Redesigning a nanobody against anti-sigma F factor antagonist

The target is the anti-sigma F factor antagonist from Bacillales Family X. Incertae Sedis.

Target sequence: MFALETEKRDQVLIVRLSGELDHHTAPELRTALDRAIDGDGVRDIVLNLSALSFMDSSGIGVLLGRYKKVQSVGGRLVVCGLGPTVRRIFELAGLLKILTVAASEAEALDALGVA

Starting nanobody, numbered sequentially along the chain: QVKLEESGGGLVQAGRSLRLSCAASEHSSSTLVMGWFRQAPGKERESVAVISLIIGSTSYADSVKGRFTISRDNAKKTLYLQMNSLKPEDTAVYYCAALSVRTLEYDSWGQGTQVTVSS

Backbone model:
């Protein structure tokens, strides 16, 4: 069962995903992040994938698109909590060369300079 | 589930070029990486070149760096291997393969196309 939970701290949005991020579920993530960036004053995103069991190219495309979008407004997107399967997908897809990855939400927030 | 079909193999003189093609039947969000592999008689199959379908990054075996180029045409769903400055040591059956996001393994393979490089 896919689920998306958010927590906003000033201009940082923490997004926690569970389940699978694929063709069926990726649009929900896209909509939530676009709304936050476009309308809610969010500049930085922490994307916690610790409860995510799977991600395909549709999910990766949404993630990369939002990574670029956050950069266009001067923000950063940090991913954290990669489990073994999702980490392997990131490795094979080449995403570790592009994305900033932290071990936890706390480390991700620290990297963004947020208390 | 991806059906792969290679073409473009043949007999060529050393120093010449060939271009291999691999037509993919279909697909989609299920493939992360495609690649070319080869197997010479009496040897194990080896990776030649791979490309991420996500970010387009490429990787090559040391023996072919600078001579071979992997590329993909998204519109035609076709993978290519441009092989320049061919050597007799490049003689092998060349296979196209696709890595599935579900299995994280190369689980789709073509039938292979023979490349023979004469001195």
């Amino acid at each position: 069962m896919f689920a998306l939970e958010t927590e906003k701290r000033d201009q940082v949005l923490i997004v926690r995903l569970s389940g699978e991020l694929d063709h069926h579920t990726a649009p929900e993530l896209r909509t939530a992040l676009d709304r936050a960036i476009d309308g809610d004053g969010v500049r930085d995103i922490v994307l916690n994938l610790s409860a995510l069991s799977f991600m395909d190219s549709s999910g990766i495309g949404v993630l990369l698109g939002r990574y670029k979008k956050v950069q266009s407004v001067g923000g950063r997107l940090v991913v954290c909590g990669l489990g073994p399967t999702v980490r392997r997908i990131f490795e094979l897809a080449g995403l570790l060369k592009i994305l900033t990855v932290a071990a936890s939400e706390a480390e991700a927030l620290d990297a963004l300079g947020v208390a | 589930q991806v059906k792969l079909e290679e073409s473009g193999g043949g007999l060529v003189q050393a120093g010449r070029s060939l271009r291999l093609s691999c037509a993919a039947s279909e697909h989609s969000s299920s493939t992360l990486v495609m690649g070319w592999f080869r197997q010479a008689p009496g040897k194990e199959r080896e990776s030649v070149a791979v490309i991420s379908l996500i970010i387009g990054s490429t990787s090559y075996a040391d023996s072919v760096k600078g001579r071979f180029t992997i590329s993909r045409d998204n519109a035609k769903k076709t993978l290519y291997l441009q092989m320049n400055s061919l050597k007799p040591e490049d003689t092998a059956v060349y296979y196209c393969a696709a890595l599935s996001v579900r299995t994280l393994e190369y689980d789709s393979w073509g039938q292979g196309t023979q490349v023979t490089v004469s001195s």

All structures and outcomes here are computed predictions, and none has been tested experimentally.

Round 1. In the binder's CDR1, Ser28 grazes target Ser57, while Ser29 hydrogen-bonds to target Asp56 and has a backbone hydrogen bond with target Ser57. What does S28D+S29N do?

Prediction: Computed binding is about the same, and the starting design remains the current lead. Asp28 stays peripheral, and Asn29 keeps only the backbone bond, suggesting that the bond to Asp56 is dispensable.

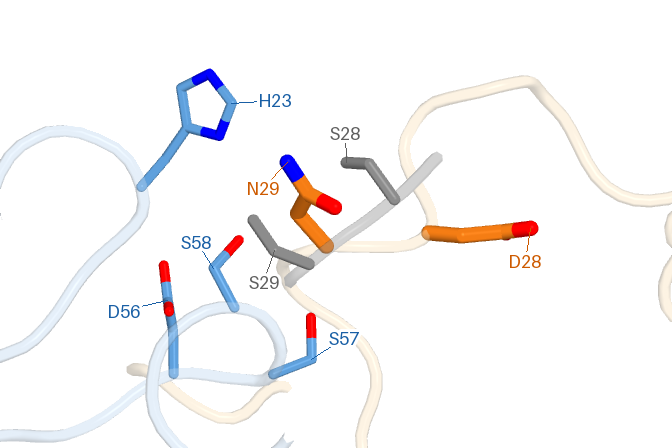
S28D+S29N near target His23, Asp56, Ser57 and Ser58, with old side chains gray, new ones orange and target residues blue. In every panel, a dashed line is a polar contact in that particular model; the discussion ignores those that don't recur across predictions.

Round 2. Ile55 in CDR2 rests against target Gly94 and Ile98, and Arg102 in CDR3 forms a salt bridge with target Glu20 while touching Phe54. How does I55L+R102Q fare?

Prediction: The calculation disfavors it. Leu55 keeps its contacts and adds target Leu95, while the neutral Gln102 retains Phe54 but loses the salt bridge. Either the lost charge or the altered shape at 55 could be responsible.

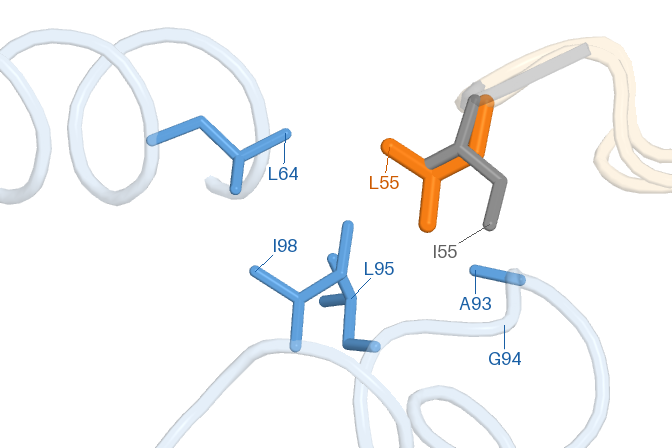
I55L beside target Gly94, Leu95 and Ile98.

Round 3. Binder Ser29 bonds to target Asp56 and Ser57, and Val33 in CDR1 touches target Leu92. What follows from S29Q+V33F?

Prediction: A much weaker binder is expected. The nanobody cannot be placed reliably, so there are no new contacts to interpret. Both replacements add bulk, making crowding one possibility.

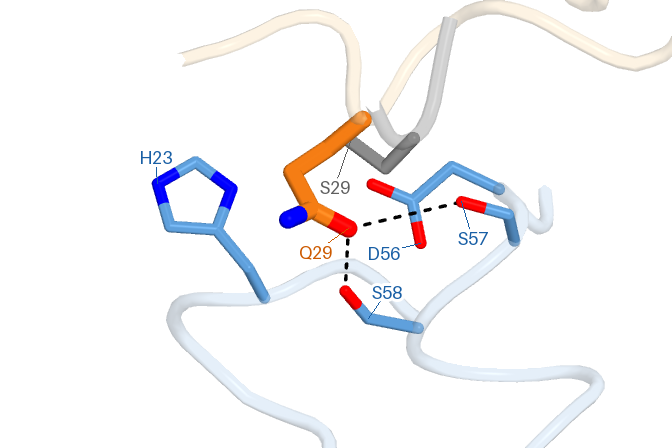
S29Q near target His23, Asp56 and Ser57.

Round 4. Ser52 in CDR2 hydrogen-bonds to the backbone of target Ala93. What if S29N+S52G changes it along with the serine that bonds to target Asp56 and Ser57?

Prediction: Predicted binding is weaker. Asn29 keeps only its backbone bond and Gly52 has no lasting contact, although binder Leu32 gains target Leu92. Since S29N was tolerated in round 1, suspicion falls on the glycine.

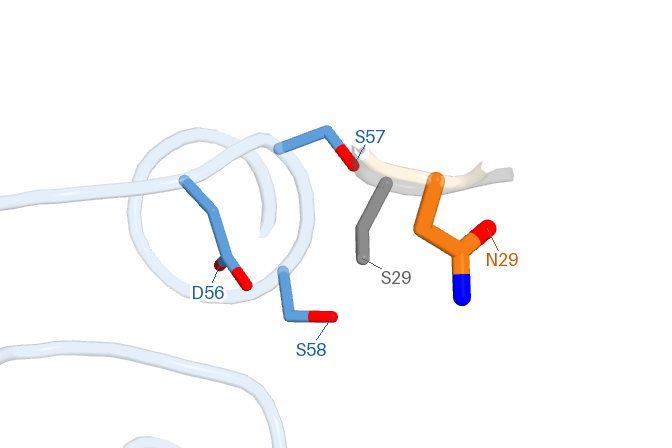
S29N beside target Asp56, Ser57 and Ser58.

Round 5. Binder Val33 and Leu99, the latter in CDR3, both lean on target Leu92. How does V33L+L99Q compare with the current lead?

Prediction: It is strongly disfavored by the calculation. Leu33 holds its contact and binder Leu32 gains target Leu92 and Ala93, but Gln99 hardly reaches Leu92. A polar amide probably suits this hydrophobic spot poorly, though the larger Leu33 may contribute.

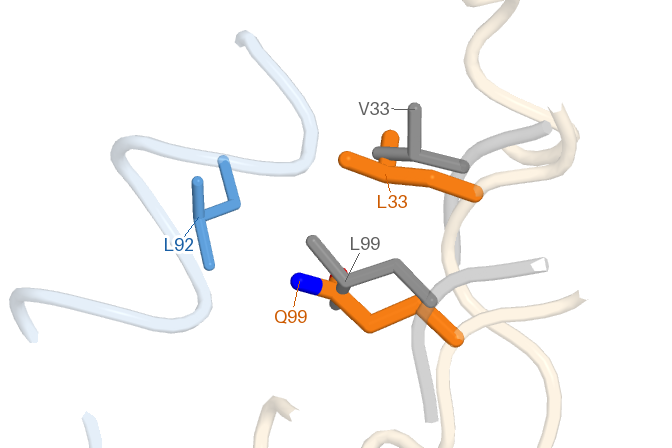
V33L+L99Q around target Leu92.

Round 6. What does S52G do alone, removing the binder hydroxyl that bonds to the backbone of target Ala93?

Prediction: The design is expected to be a weaker binder. Gly52 again loses steady contact, while binder Leu32 picks up target Leu92. Having no side chain here may leave a gap or make CDR2 too flexible.

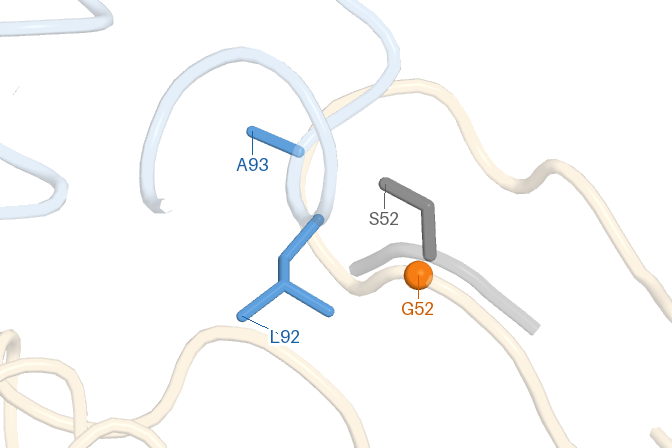
S52G beside target Leu92 and Ala93.

Round 7. Leu104 in CDR3 lies across Arg88, Ile89 and Leu92 on a target helix, and binder Ser29 bonds to target Asp56 and Ser57. What comes of S29D+L104V?

Prediction: The pair is disfavored by the calculation. Asp29 keeps just the backbone bond and Val104 just Arg88, while binder Ser52 gains packing against target Ala93. Reduced coverage of the helix is a plausible cause, but the pair does not isolate it.

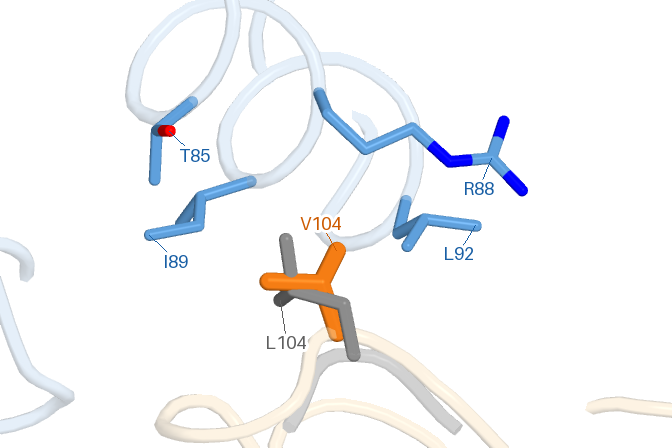
L104V facing target Arg88, Ile89 and Leu92.

Round 8. Binder Ser28 only brushes target Ser57. Does S28N make a difference?

Prediction: Predicted binding is essentially unchanged, and the current lead stays. Asn28 makes the same glancing contact, apparently too remote for its amide to find a partner.

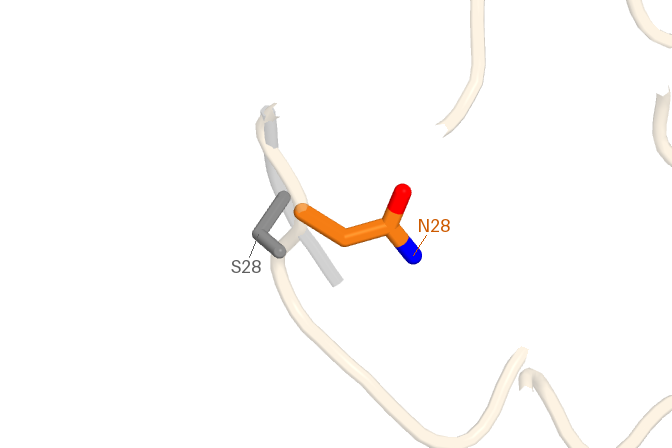
S28N, with no target residue close enough to draw.

Round 9. What happens when L104V alone shortens the binder leucine that spans target Arg88, Ile89 and Leu92?

Prediction: Predicted binding is much weaker. Val104 touches only Arg88, so valine seems to lack the reach to cover this helix. The contacts do not explain why the penalty was milder alongside S29D.

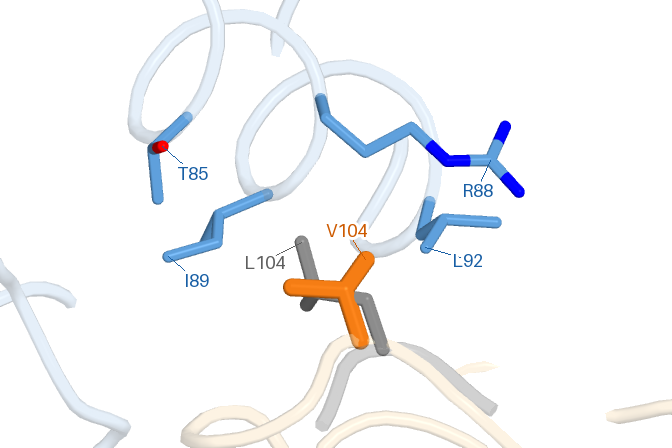
L104V near target Thr85, Arg88, Ile89 and Leu92.

Round 10. Leu32 in CDR1 sits against target Ile89, and the binder's own Ser57, in CDR2, skims target Lys97. What about L32V+S57Y?

Prediction: The calculation heavily disfavors it. Tyr57 settles against Lys97, but Val32 trades Ile89 for target Ser57, and binder Leu104 loses target Ile89 and Leu92. The hydrophobic center appears to loosen, and either replacement could contribute.

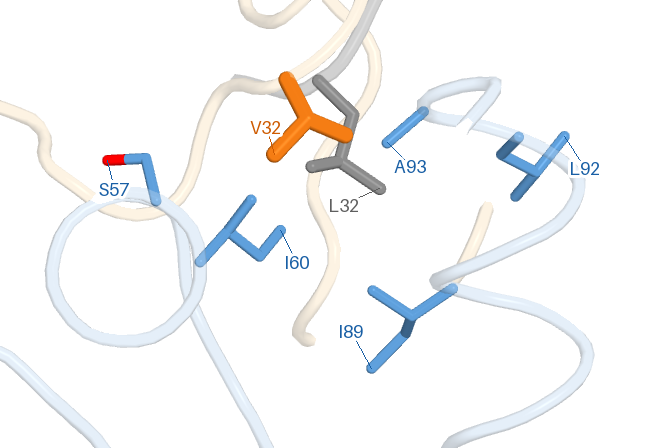
L32V among target Ser57, Ile60, Ile89 and Leu92.

Round 11. In CDR2, Ile54 touches target Ser57, Ile60 and Ala93, while binder Ile55 touches target Gly94 and Ile98. How does I54S+I55D turn out?

Prediction: It is expected to be a far weaker binder, and no dependable binding arrangement emerges. A hydroxyl and a carboxylate are costly to pull out of water, and this largely nonpolar surface probably offers little in return.

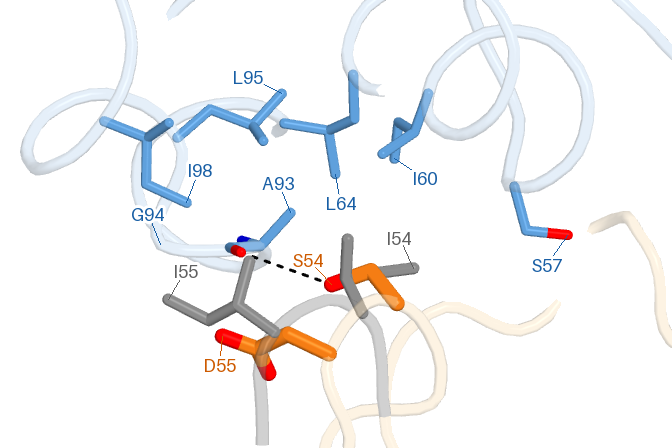
I54S+I55D near target Ile60, Ala93, Gly94 and Ile98.

Round 12. Binder Leu32 contacts target Ile89, and binder Ser57 lightly meets target Lys97. What is the effect of L32M+S57P?

Prediction: Predicted binding is far weaker. The modelled complex is too uncertain to assign contacts. Methionine may fit less snugly than leucine, or proline may distort CDR2.

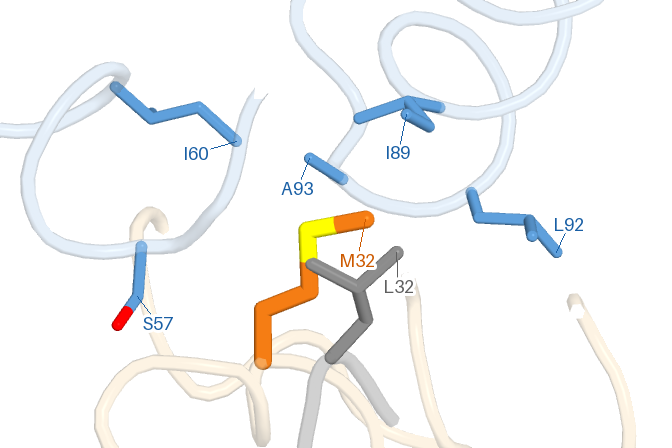
L32M among target Ile60, Ile89 and Leu92.

Round 13. S28T adds a methyl group to the binder serine that grazes target Ser57. Does it matter?

Prediction: The calculation has no clear preference, so the starting design remains the current lead. Thr28 is just as marginal a contact, consistent with a rim position that accepts various small polar residues.

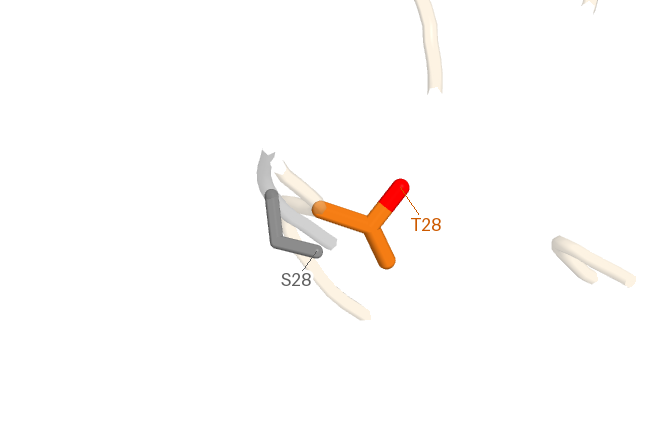
S28T, with no target residue near enough to show.

Round 14. Leu53 in CDR2 has no stable target contact, while Val101 in CDR3 presses on target Phe54, Asp56 and Ile89. Where does L53V+V101A leave the design?

Prediction: It is favored by the calculation and becomes the current lead. Val53 still has no stable contact, and Ala101 keeps Phe54 and Asp56 but loses Ile89. Binder Ile54 also loses target Ala93, and binder Leu104 loses target Ile89. These losses do not explain the gain; perhaps one or both smaller side chains ease the fit.

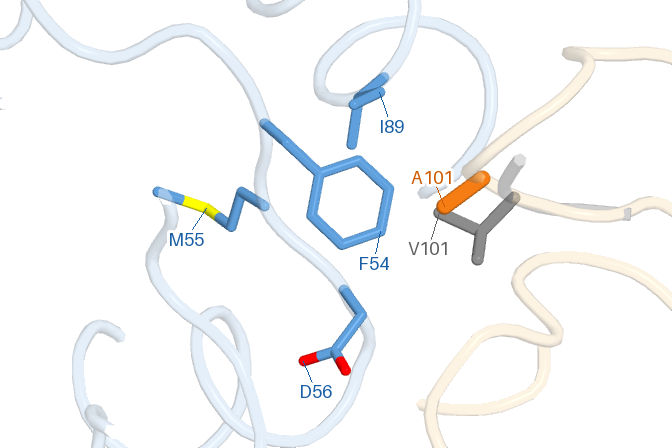
V101A beside target Phe54, Asp56 and Ile89.

Round 15. Binder Ile54 now rests on target Ser57 and Ile60. What does trimming it with I54V do?

Prediction: A stronger binder is expected, and I54V joins the current lead. Val54 keeps both contacts. Valine is still hydrophobic and branched, so it may fill the same space with less crowding.

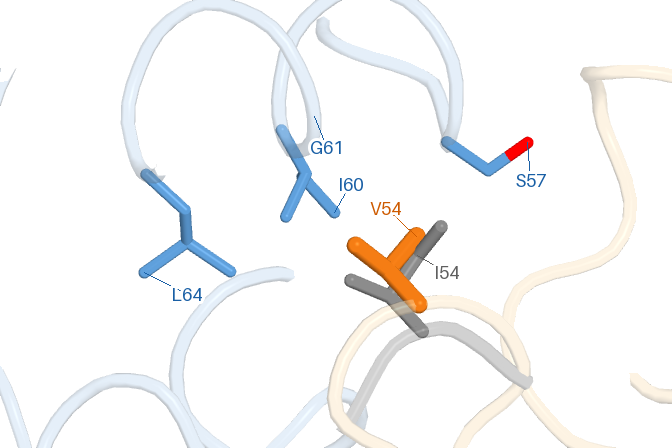
I54V facing target Ser57, Ile60, Gly61 and Leu64.

Round 16. Ser30 in CDR1 scarcely reaches target Asp56, and binder Ser52 bonds to the backbone of target Ala93. How does S30Y+S52A fare?

Prediction: Predicted binding is stronger, and both replacements enter the current lead. Tyr30 lies against target Phe54 and Asp56, while Ala52 gives up the hydrogen bond and brushes target Leu92 and Ala93. The new aromatic packing may help, and alanine may preserve a shape that glycine could not, but neither is tested alone.

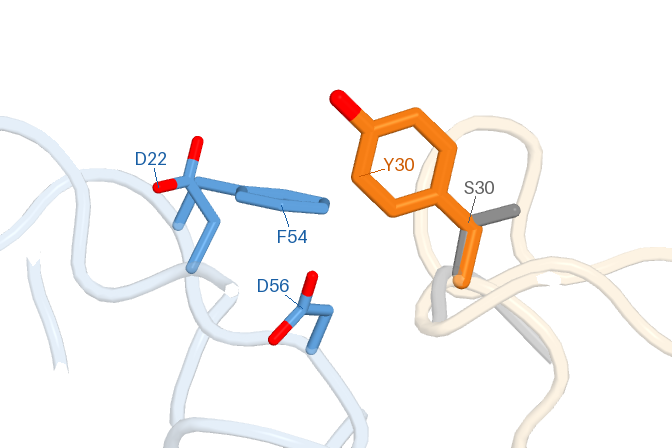
S30Y near target Asp22, Phe54 and Asp56.

Round 17. Binder Ala101 touches target Phe54 and Asp56, and binder Leu104 now leans only on target Arg88. What results from A101L+L104D?

Prediction: The calculation strongly disfavors the pair. Asp104 adds a salt bridge to Arg88, but Leu101 loses Asp56, and binder Thr31 loses a backbone hydrogen bond with target Ser57. Binder Leu32 shifts from target Ile89 to Ile60, and binder Ile55 gains target Ala93. Bulk at 101 or charge beside the hydrophobic patch may displace the loops.

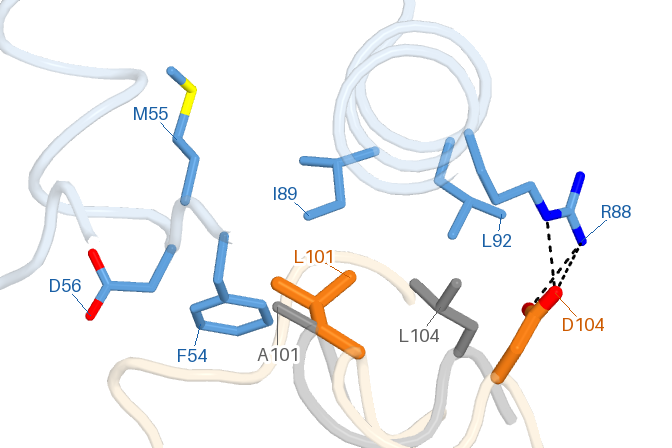
A101L+L104D near target Phe54, Asp56, Arg88 and Ile89.

Round 18. Binder Leu99 contacts target Leu92, and binder Arg102 pairs with target Glu20 while touching Phe54. What does L99I+R102Q do?

Prediction: Expected binding is about level, and the current lead is kept. Ile99 retains Leu92, and Gln102 retains Phe54 without the salt bridge. The bridge thus seems inessential here, which hints that I55L mattered in round 2, although the surrounding sequence differs.

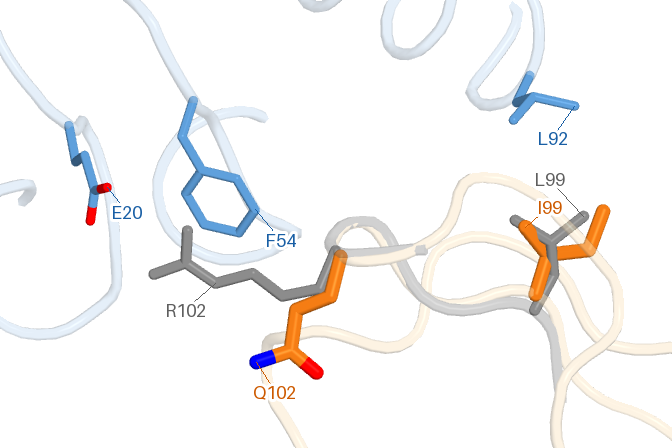
L99I+R102Q beside target Glu20, Phe54 and Leu92.

The best design overall carries S30Y+S52A+L53V+I54V+V101A. It is predicted to bind much more strongly than the starting nanobody, with a confidently modelled interface.

Final sequence: QVKLEESGGGLVQAGRSLRLSCAASEHSSYTLVMGWFRQAPGKERESVAVIAVVIGSTSYADSVKGRFTISRDNAKKTLYLQMNSLKPEDTAVYYCAALSARTLEYDSWGQGTQVTVSS

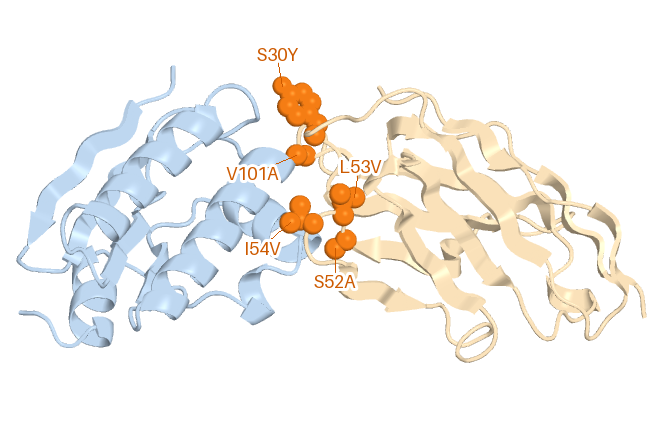
The whole final complex, with the target pale blue, the binder pale orange and side chains that differ from the start as orange spheres.

The predictions favor a binder that covers this target's nonpolar surface with hydrophobic side chains of closely matched size. Binder Leu32, Val33 and Leu99 gather around target Leu92, with Leu32 also reaching target Ile89, and binder Leu104 lies along target Arg88. In CDR2, a compact Val54 suits target Ser57 and Ile60, and binder Ile55 covers target Gly94 and Ile98.

At the target loop bearing Phe54 and Asp56, the favored binder has an aromatic residue at 30 and a small one at 101, each introduced as part of a pair. Binder Ser29 hydrogen-bonds to target His23, Asp56 and Ser57, and binder Thr31 also bonds to that serine. The salt bridge from binder Arg102 to target Glu20 appears negotiable, and binder position 28 is tolerant.

The predictions argue against glycine at binder position 52 and valine at 104. With less certainty, because the replacements came in pairs, they also discourage polar or charged residues at 54, 55, 99 and 104, added bulk at 33 or 101, and replacing Leu32. Fit appears to count for more than simply adding contacts.